Client: The target is a transcriptional regulator from Companilactobacillus: MFSYGKDTIAVAPGATIYEQIVDRKITISDFSQKIGMNKKDTEQLFTGKIEITPEIANKLTKILGIPTTFWLNMEAQYRDDLKQIKLEQKDSGCNFSKIEN

The starting nanobody is: QVQLVESGGGLVQAEGSLRLSCLVSGDDFRYSRLGWYRQAPGKQREFVARIISDRNIYYADSVRGRFTISKDNSKKTLYLQMGSLQPEDTAVYYCRLLGYGNYWGQGTQVTVSS

Modelled complex:
Amino acid sequence: MFSYGKDTIAVAPGATIYEQIVDRKITISDFSQKIGMNKKDTEQLFTGKIEITPEIANKLTKILGIPTTFWLNMEAQYRDDLKQIKLEQKDSGCNFSKIEN
Amino acid sequence: QVQLVESGGGLVQAEGSLRLSCLVSGDDFRYSRLGWYRQAPGKQREFVARIISDRNIYYADSVRGRFTISKDNSKKTLYLQMGSLQPEDTAVYYCRLLGYGNYWGQGTQVTVSS
Repeated sequence: MFSYGKDTIAVAPGATIYEQIVDRKITISDFSQKIGMNKKDTEQLFTGKIEITPEIANKLTKILGIPTTFWLNMEAQYRDDLKQIKLEQKDSGCNFSKIEN
Repeated sequence: QVQLVESGGGLVQAEGSLRLSCLVSGDDFRYSRLGWYRQAPGKQREFVARIISDRNIYYADSVRGRFTISKDNSKKTLYLQMGSLQPEDTAVYYCRLLGYGNYWGQGTQVTVSS
């Protein structure tokens, strides 16, 4: 669900999705049905292996009531943070972190 | 519109403690990702701590065990309890909210003297 470098952490939007369904007592099975994904794809959504497209963000809005722009902004920041982490690892030469996909 | 205002910075002796606060105006506090960053003179801004919920908290290795991040949804306030402070913790500390947009506070200076 997250990656980190020396100065940067990248946390998949799926971490927030997971917290929201837990808080609302929605089972992973029920969420998978509502979002139209099988169990494997749902887990990949939580871990950030599936990108949040506008279509996915729209479905999240319908399920969770949180606007599409929120999800798309989190996805954009996640991608930027991953890029920054790769730059930090390349520039620093340090073996202090790993990136989880 | 979202605004973030930090407070609680100041001068403290090594091994001392400070508590930073960040008051958030706006209506997306509860589910937004909140965090603290810091920037020492001549260095890049670095991650310190992040909270999504009480069960989803993460710390930079350099502060783990010494700092505690928390929030109070009813007060729309993010906190950073800093303990066992060292001179290398000297920096401007920034509150950050990631939600509908990317919002940063103005920063608060923390200075740790030996």

Consultant: All structures and binding effects here are predicted from modelled interfaces, not measured.

Client: Numbering sequentially along each chain, which way does predicted binding move with glycine 101 to asparagine in the binder's CDR3?

Consultant: Downward. Gly101 only grazes the target's Asn73, and with asparagine the complex cannot be modelled reliably. So faint a contact does not explain the loss.

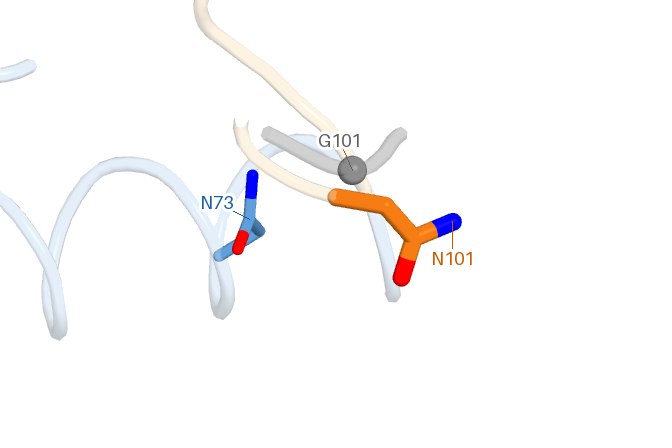
Glycine 101 to asparagine, laid onto the earlier pose near target Asn73, with the old side chain gray, the new one orange and target residues blue. The close-ups each come from a single predicted structure, whose polar contacts are dashed; the text goes by what most predictions agree on, which may be fewer bonds.

Client: What is the predicted effect of asparagine 56 to serine, in CDR2?

Consultant: Neutral. Asn56 rests against the target's Glu19, and serine keeps that contact while adding a hydrogen bond. Neighbouring contacts shift, with binder Ile52 leaving Glu19, which may offset the gain. The starting design remains the template for further substitutions.

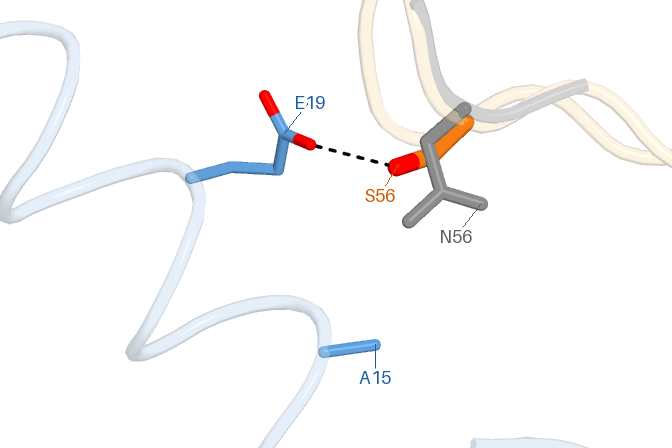
Asparagine 56 to serine, with target Ala15 and Glu19.

Client: Does arginine 33 to tyrosine, in CDR1, make the modelled binder less sticky?

Consultant: No, about equally sticky. Arg33 lies against the target's Val11 and Met74 and hydrogen-bonds to the backbone of Val11 and Ala12. Tyrosine keeps the nonpolar contacts and the Ala12 bond, and swaps the Val11 bond for one to target Thr16, apparently an even trade on this template.

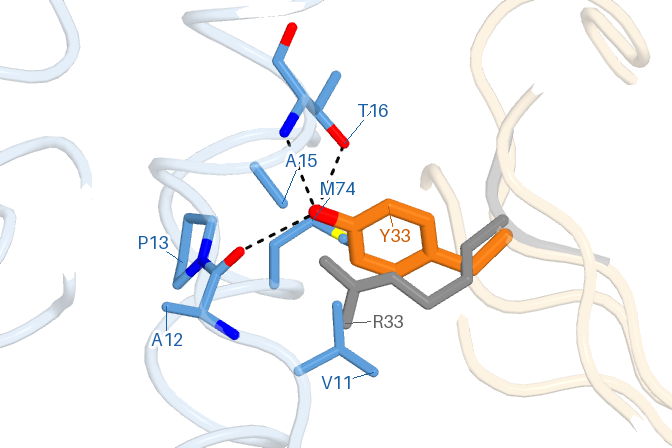
Arginine 33 to tyrosine, with target Val11, Ala12, Thr16 and Met74.

Client: Is arginine 33 to tyrosine together with leucine 98 to glycine predicted to improve on the template?

Consultant: No, it is a step backward, with no dependable binding arrangement. Leu98, in CDR3, sits against the target's Gln77. Since the tyrosine alone is tolerated, suspicion falls on the glycine, at least in this pairing: it removes that side chain and may loosen the loop.

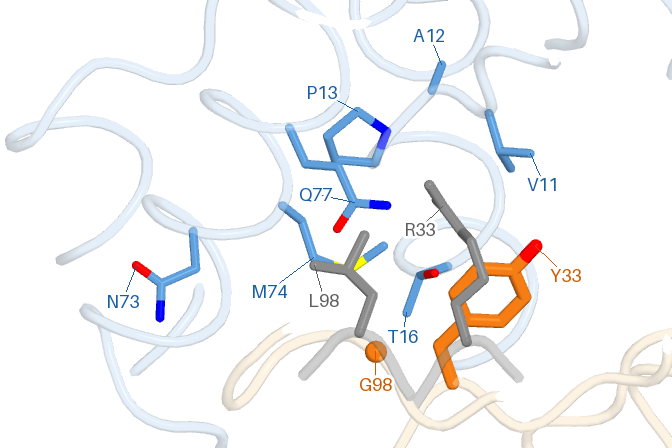
Arginine 33 to tyrosine and leucine 98 to glycine, with target Val11, Met74 and Gln77.

Client: Is the variant with tyrosine 58 to phenylalanine expected to keep, gain or lose binding?

Consultant: Likely to keep it. Tyr58, in CDR2, covers the target's strand residues Phe2, Tyr4 and Ile9, whereas phenylalanine meets Phe2 and Val11. Binder Arg50 and Asn56 also pick up hydrogen bonds. The hydroxyl seems dispensable, but removing it brings no advantage.

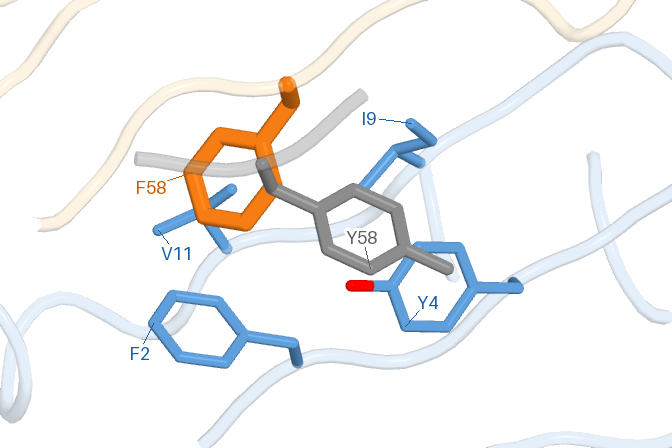
Tyrosine 58 to phenylalanine, with target Phe2, Tyr4, Ile9 and Val11.

Client: Up, down or flat: what is predicted for arginine 50 to lysine with glycine 101 to alanine?

Consultant: Down. In the template, CDR2's Arg50 leans on the target's Val11 and Gly101 brushes its Asn73. The variant yields no trustworthy complex, and because both residues change together, neither can be singled out.

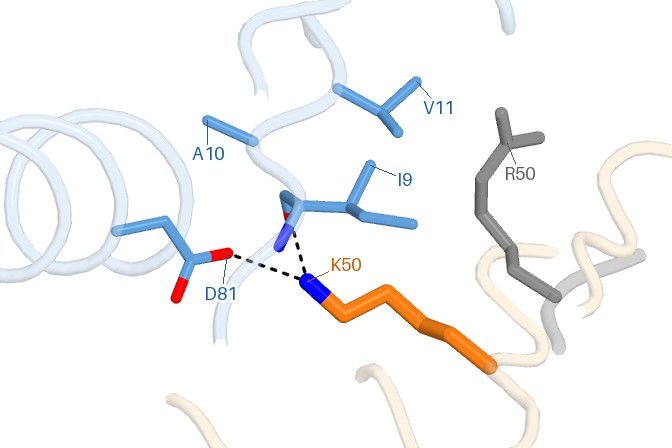
Arginine 50 to lysine, with target Ile9, Val11 and Asp81.

Client: Which way does predicted binding go with arginine 55 to asparagine?

Consultant: Downward. Arg55, in CDR2, forms a salt bridge with the target's Glu19, and without it the binder's placement becomes uncertain. Asparagine is shorter and uncharged, so it probably cannot serve this acidic stretch of helix as well.

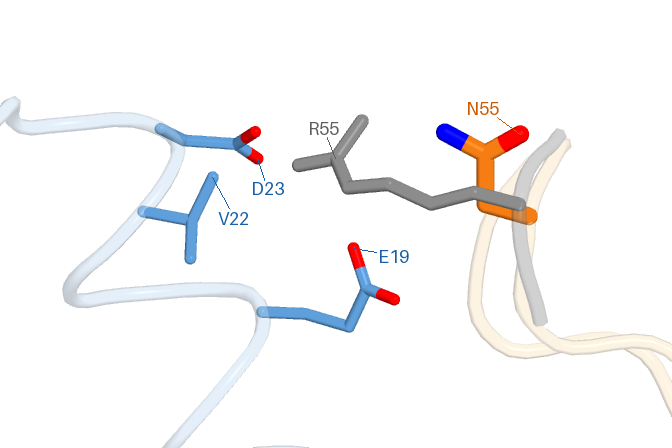
Arginine 55 to asparagine, with target Glu19, Val22 and Asp23.

Client: What is the computed effect of asparagine 102 to aspartate?

Consultant: Negative. Asn102, in CDR3, hydrogen-bonds to the target's Gln77, while the aspartate variant has no reliable fit. The shapes are similar, so the likely cause is the added charge or the loss of the amide's ability to donate a hydrogen bond.

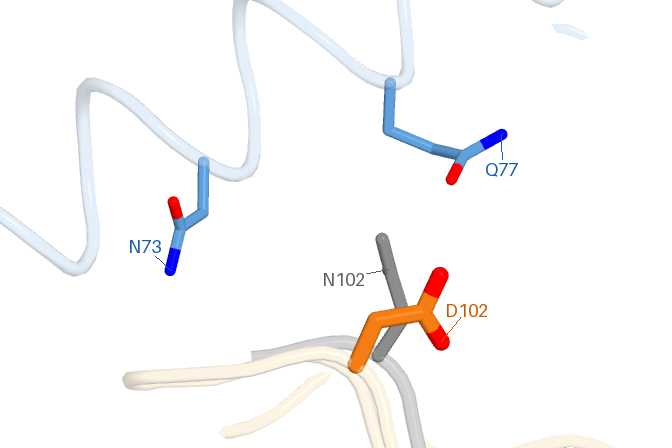
Asparagine 102 to aspartate, with target Asn73 and Gln77.

Client: With serine 32 to glycine and tyrosine 58 to glutamine, is the binder predicted to become less sticky?

Consultant: No, stickier, and this variant becomes the template. Ser32, in CDR1, skims the target's Phe70, and glycine skims Met74 too. Gln58 keeps only Ile9 of the tyrosine's target partners, while binder Ile52 takes over from Arg50 against target Val11. These contacts do not clearly explain the gain, and the credit belongs to the pair.

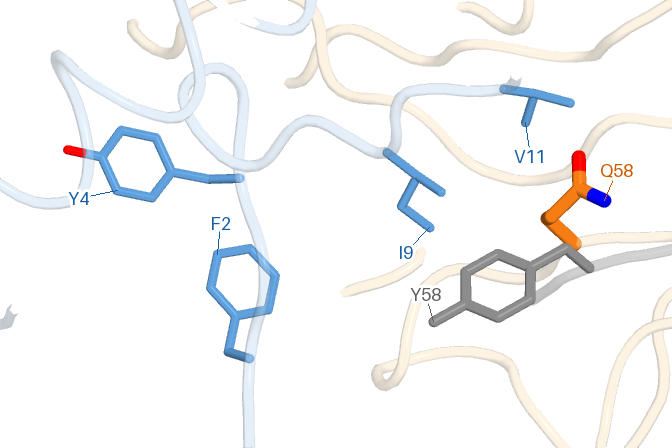
Tyrosine 58 to glutamine, with target Phe2, Tyr4, Ile9 and Val11.

Client: Is arginine 96 to lysine a predicted improvement on that template?

Consultant: No, roughly equal. Arg96, in CDR3, hydrogen-bonds to the target's Gln77, which lysine hardly reaches. Binder Asn102 regains its own bond to Gln77 in this variant, possibly compensating. Arg96 stays.

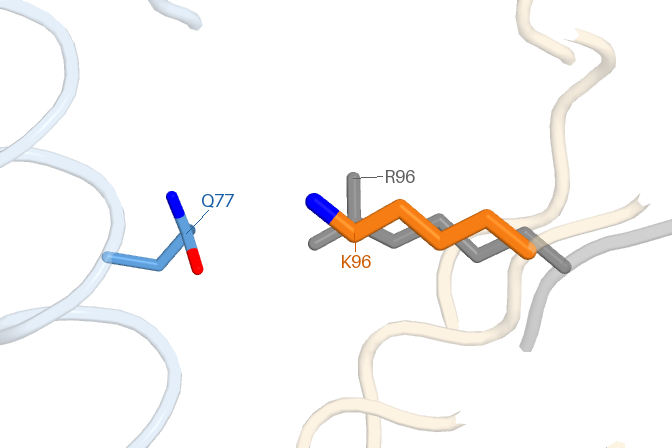
Arginine 96 to lysine, with target Gln77.

Client: Should serine 53 to threonine, in CDR2, keep, gain or lose binding?

Consultant: It is predicted to gain, and Thr53 joins the template. Both residues touch the target's Glu19 and hydrogen-bond to it, and binder Ile52 actually loses contact with target Val11. The contacts therefore leave the gain unexplained, though threonine's extra methyl may steady the hydroxyl's position.

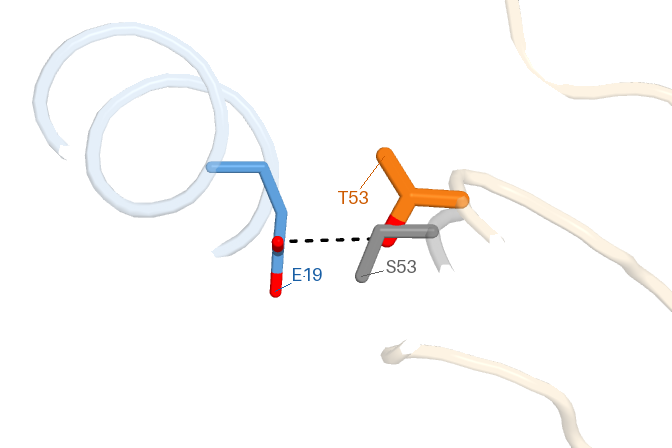
Serine 53 to threonine, with target Glu19.

Client: Up, down or flat: how does arginine 33 to tyrosine affect predicted binding on this template?

Consultant: Down, sharply. Here Arg33 hydrogen-bonds to the target's Thr16 and the backbone of Val11 and Ala12. Tyrosine still lies against Val11 and Met74 but makes none of those bonds. On the starting design it made bonds of its own, which may explain the difference. A tolerated substitution can become costly once other positions change.

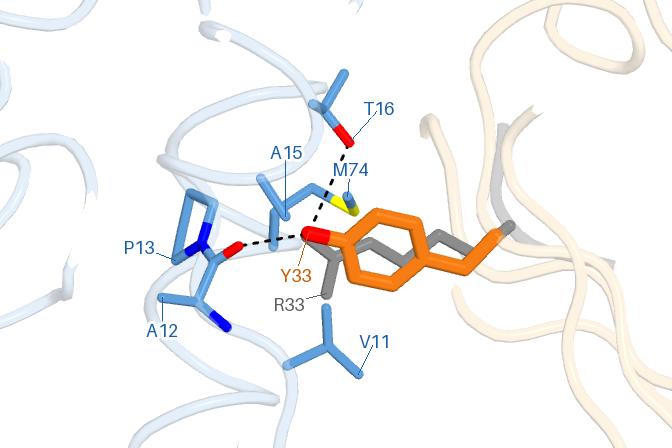
Arginine 33 to tyrosine, with target Val11, Ala12, Thr16 and Met74.

Client: In which direction does threonine 53 to arginine move predicted binding?

Consultant: Steeply downward. Thr53 hydrogen-bonds to the target's Glu19, and with arginine no convincing complex emerges. A positive charge looks attractive beside glutamate, but this position seems to suit a small hydroxyl side chain. Arginine may be too bulky, or may repel the binder's nearby Arg55.

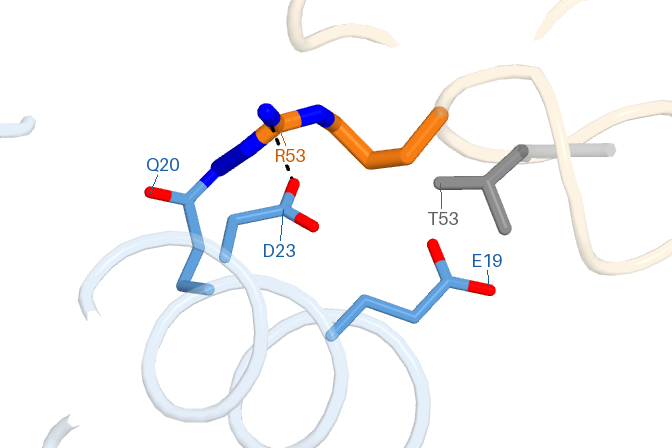
Threonine 53 to arginine, with target Glu19, Gln20 and Asp23.

Client: What is the predicted effect of arginine 50 to glutamine?

Consultant: Strongly positive, so Gln50 enters the template. Arg50 touches the target's Val11 and hydrogen-bonds to its Ile9 backbone, whereas glutamine nestles against Ile9. Binder Phe47 gains a backbone-to-backbone hydrogen bond with target Asp7, binder Glu46 also meets Asp7, and binder Ile52 reaches target Ala15, although Arg33 loses its hydrogen bonds. A shorter, neutral side chain plausibly sits better on this nonpolar strand surface and lets the framework approach.

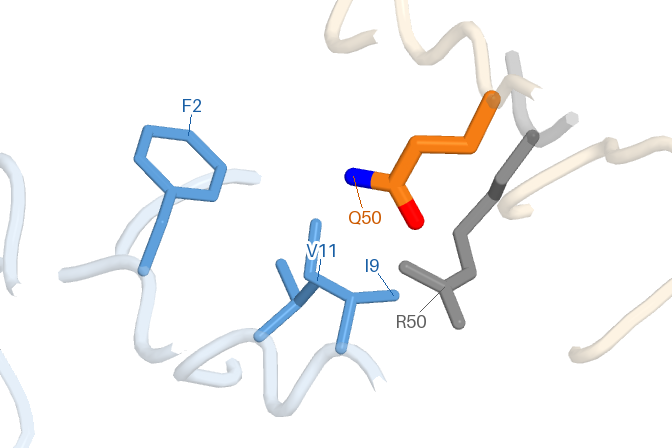
Arginine 50 to glutamine, with target Phe2, Ile9 and Val11.

Client: Do glycine 32 to alanine and glutamine 58 to histidine together make the modelled binder less sticky?

Consultant: Yes, less sticky. Alanine grazes the target's Phe70 just as glycine does. Gln58 now touches the target's Phe2, Tyr4 and Ile9, and histidine misses Tyr4. Binder Gln50 also leaves Ile9 and Asn56 loses its bond to target Glu19, which may outweigh Arg33 recovering its hydrogen bonds. Either substitution could be responsible.

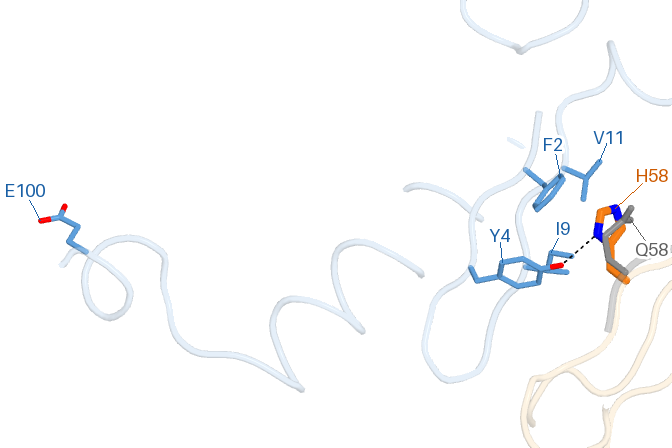
Glutamine 58 to histidine, with target Phe2, Tyr4 and Ile9.

Client: Is glycine 101 to aspartate expected to improve on the template?

Consultant: No, roughly equal. The Gly101 backbone now hydrogen-bonds to the target's Asn73, while aspartate makes only glancing contact. Glycine is evidently not essential on this template, so the earlier loss with asparagine cannot simply mean that no side chain fits.

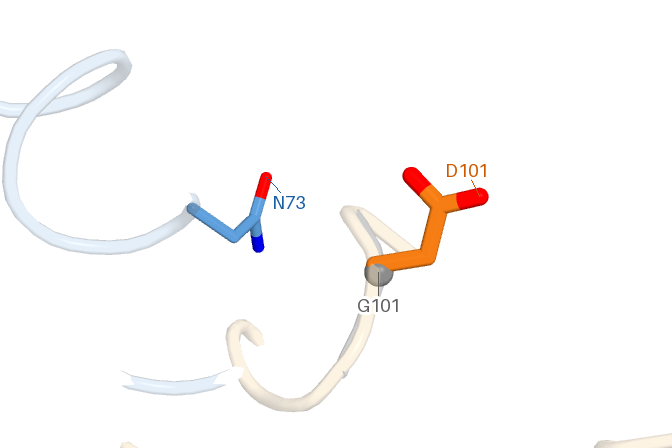
Glycine 101 to aspartate, with target Asn73.

Client: Is arginine 33 to glutamine expected to keep, gain or lose binding?

Consultant: Likely to keep it. In this template Arg33 merely rests on the target's Val11. Glutamine preserves that and adds target Met74, while binder Gln50 slips off target Ile9. With no hydrogen bonds to give up, the arginine appears replaceable here.

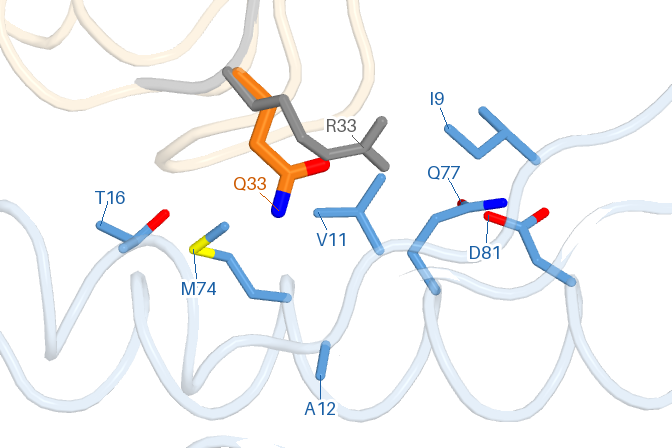
Arginine 33 to glutamine, with target Val11 and Met74.

Client: Which design is best overall?

Consultant: The template carrying serine 32 to glycine, arginine 50 to glutamine, serine 53 to threonine and tyrosine 58 to glutamine. It is predicted to bind far better than the start, with a confidently modelled interface: QVQLVESGGGLVQAEGSLRLSCLVSGDDFRYGRLGWYRQAPGKQREFVAQIITDRNIQYADSVRGRFTISKDNSKKTLYLQMGSLQPEDTAVYYCRLLGYGNYWGQGTQVTVSS

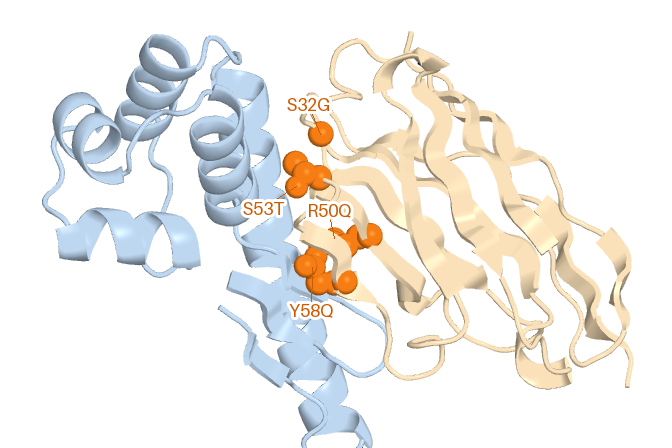
The whole final complex, target pale blue and binder pale orange, with side chains that differ from the start as orange spheres.

Client: What does this target want from a binder?

Consultant: The predictions favor uncharged side chains against its Phe2, Tyr4 and Ile9: glutamine at binder position 50, and glutamine at 58 paired with glycine at 32. Alongside them, the binder's Phe47 backbone bonds to target Asp7.

At the target's acidic helix, they favor a small hydroxyl at binder position 53, preferably threonine, and Arg55 to form salt bridges with target Glu19 and Asp23. Binder Ile52 and Asn56 also hold Glu19.

Binder Tyr31 and Tyr100 supply aromatic cover around target Phe70, though neither is varied. In CDR3, the backbone at 99 and 101 bonds to target Asn73, while Arg96, Leu98 and Asn102 surround target Gln77.

The predictions argue against arginine at 53, asparagine at 55 or 101, aspartate at 102 and probably glycine at 98. Position 33 depends on context, with arginine or glutamine a safer choice than tyrosine. Throughout, an extra hydrogen bond alone is no guarantee of better predicted binding.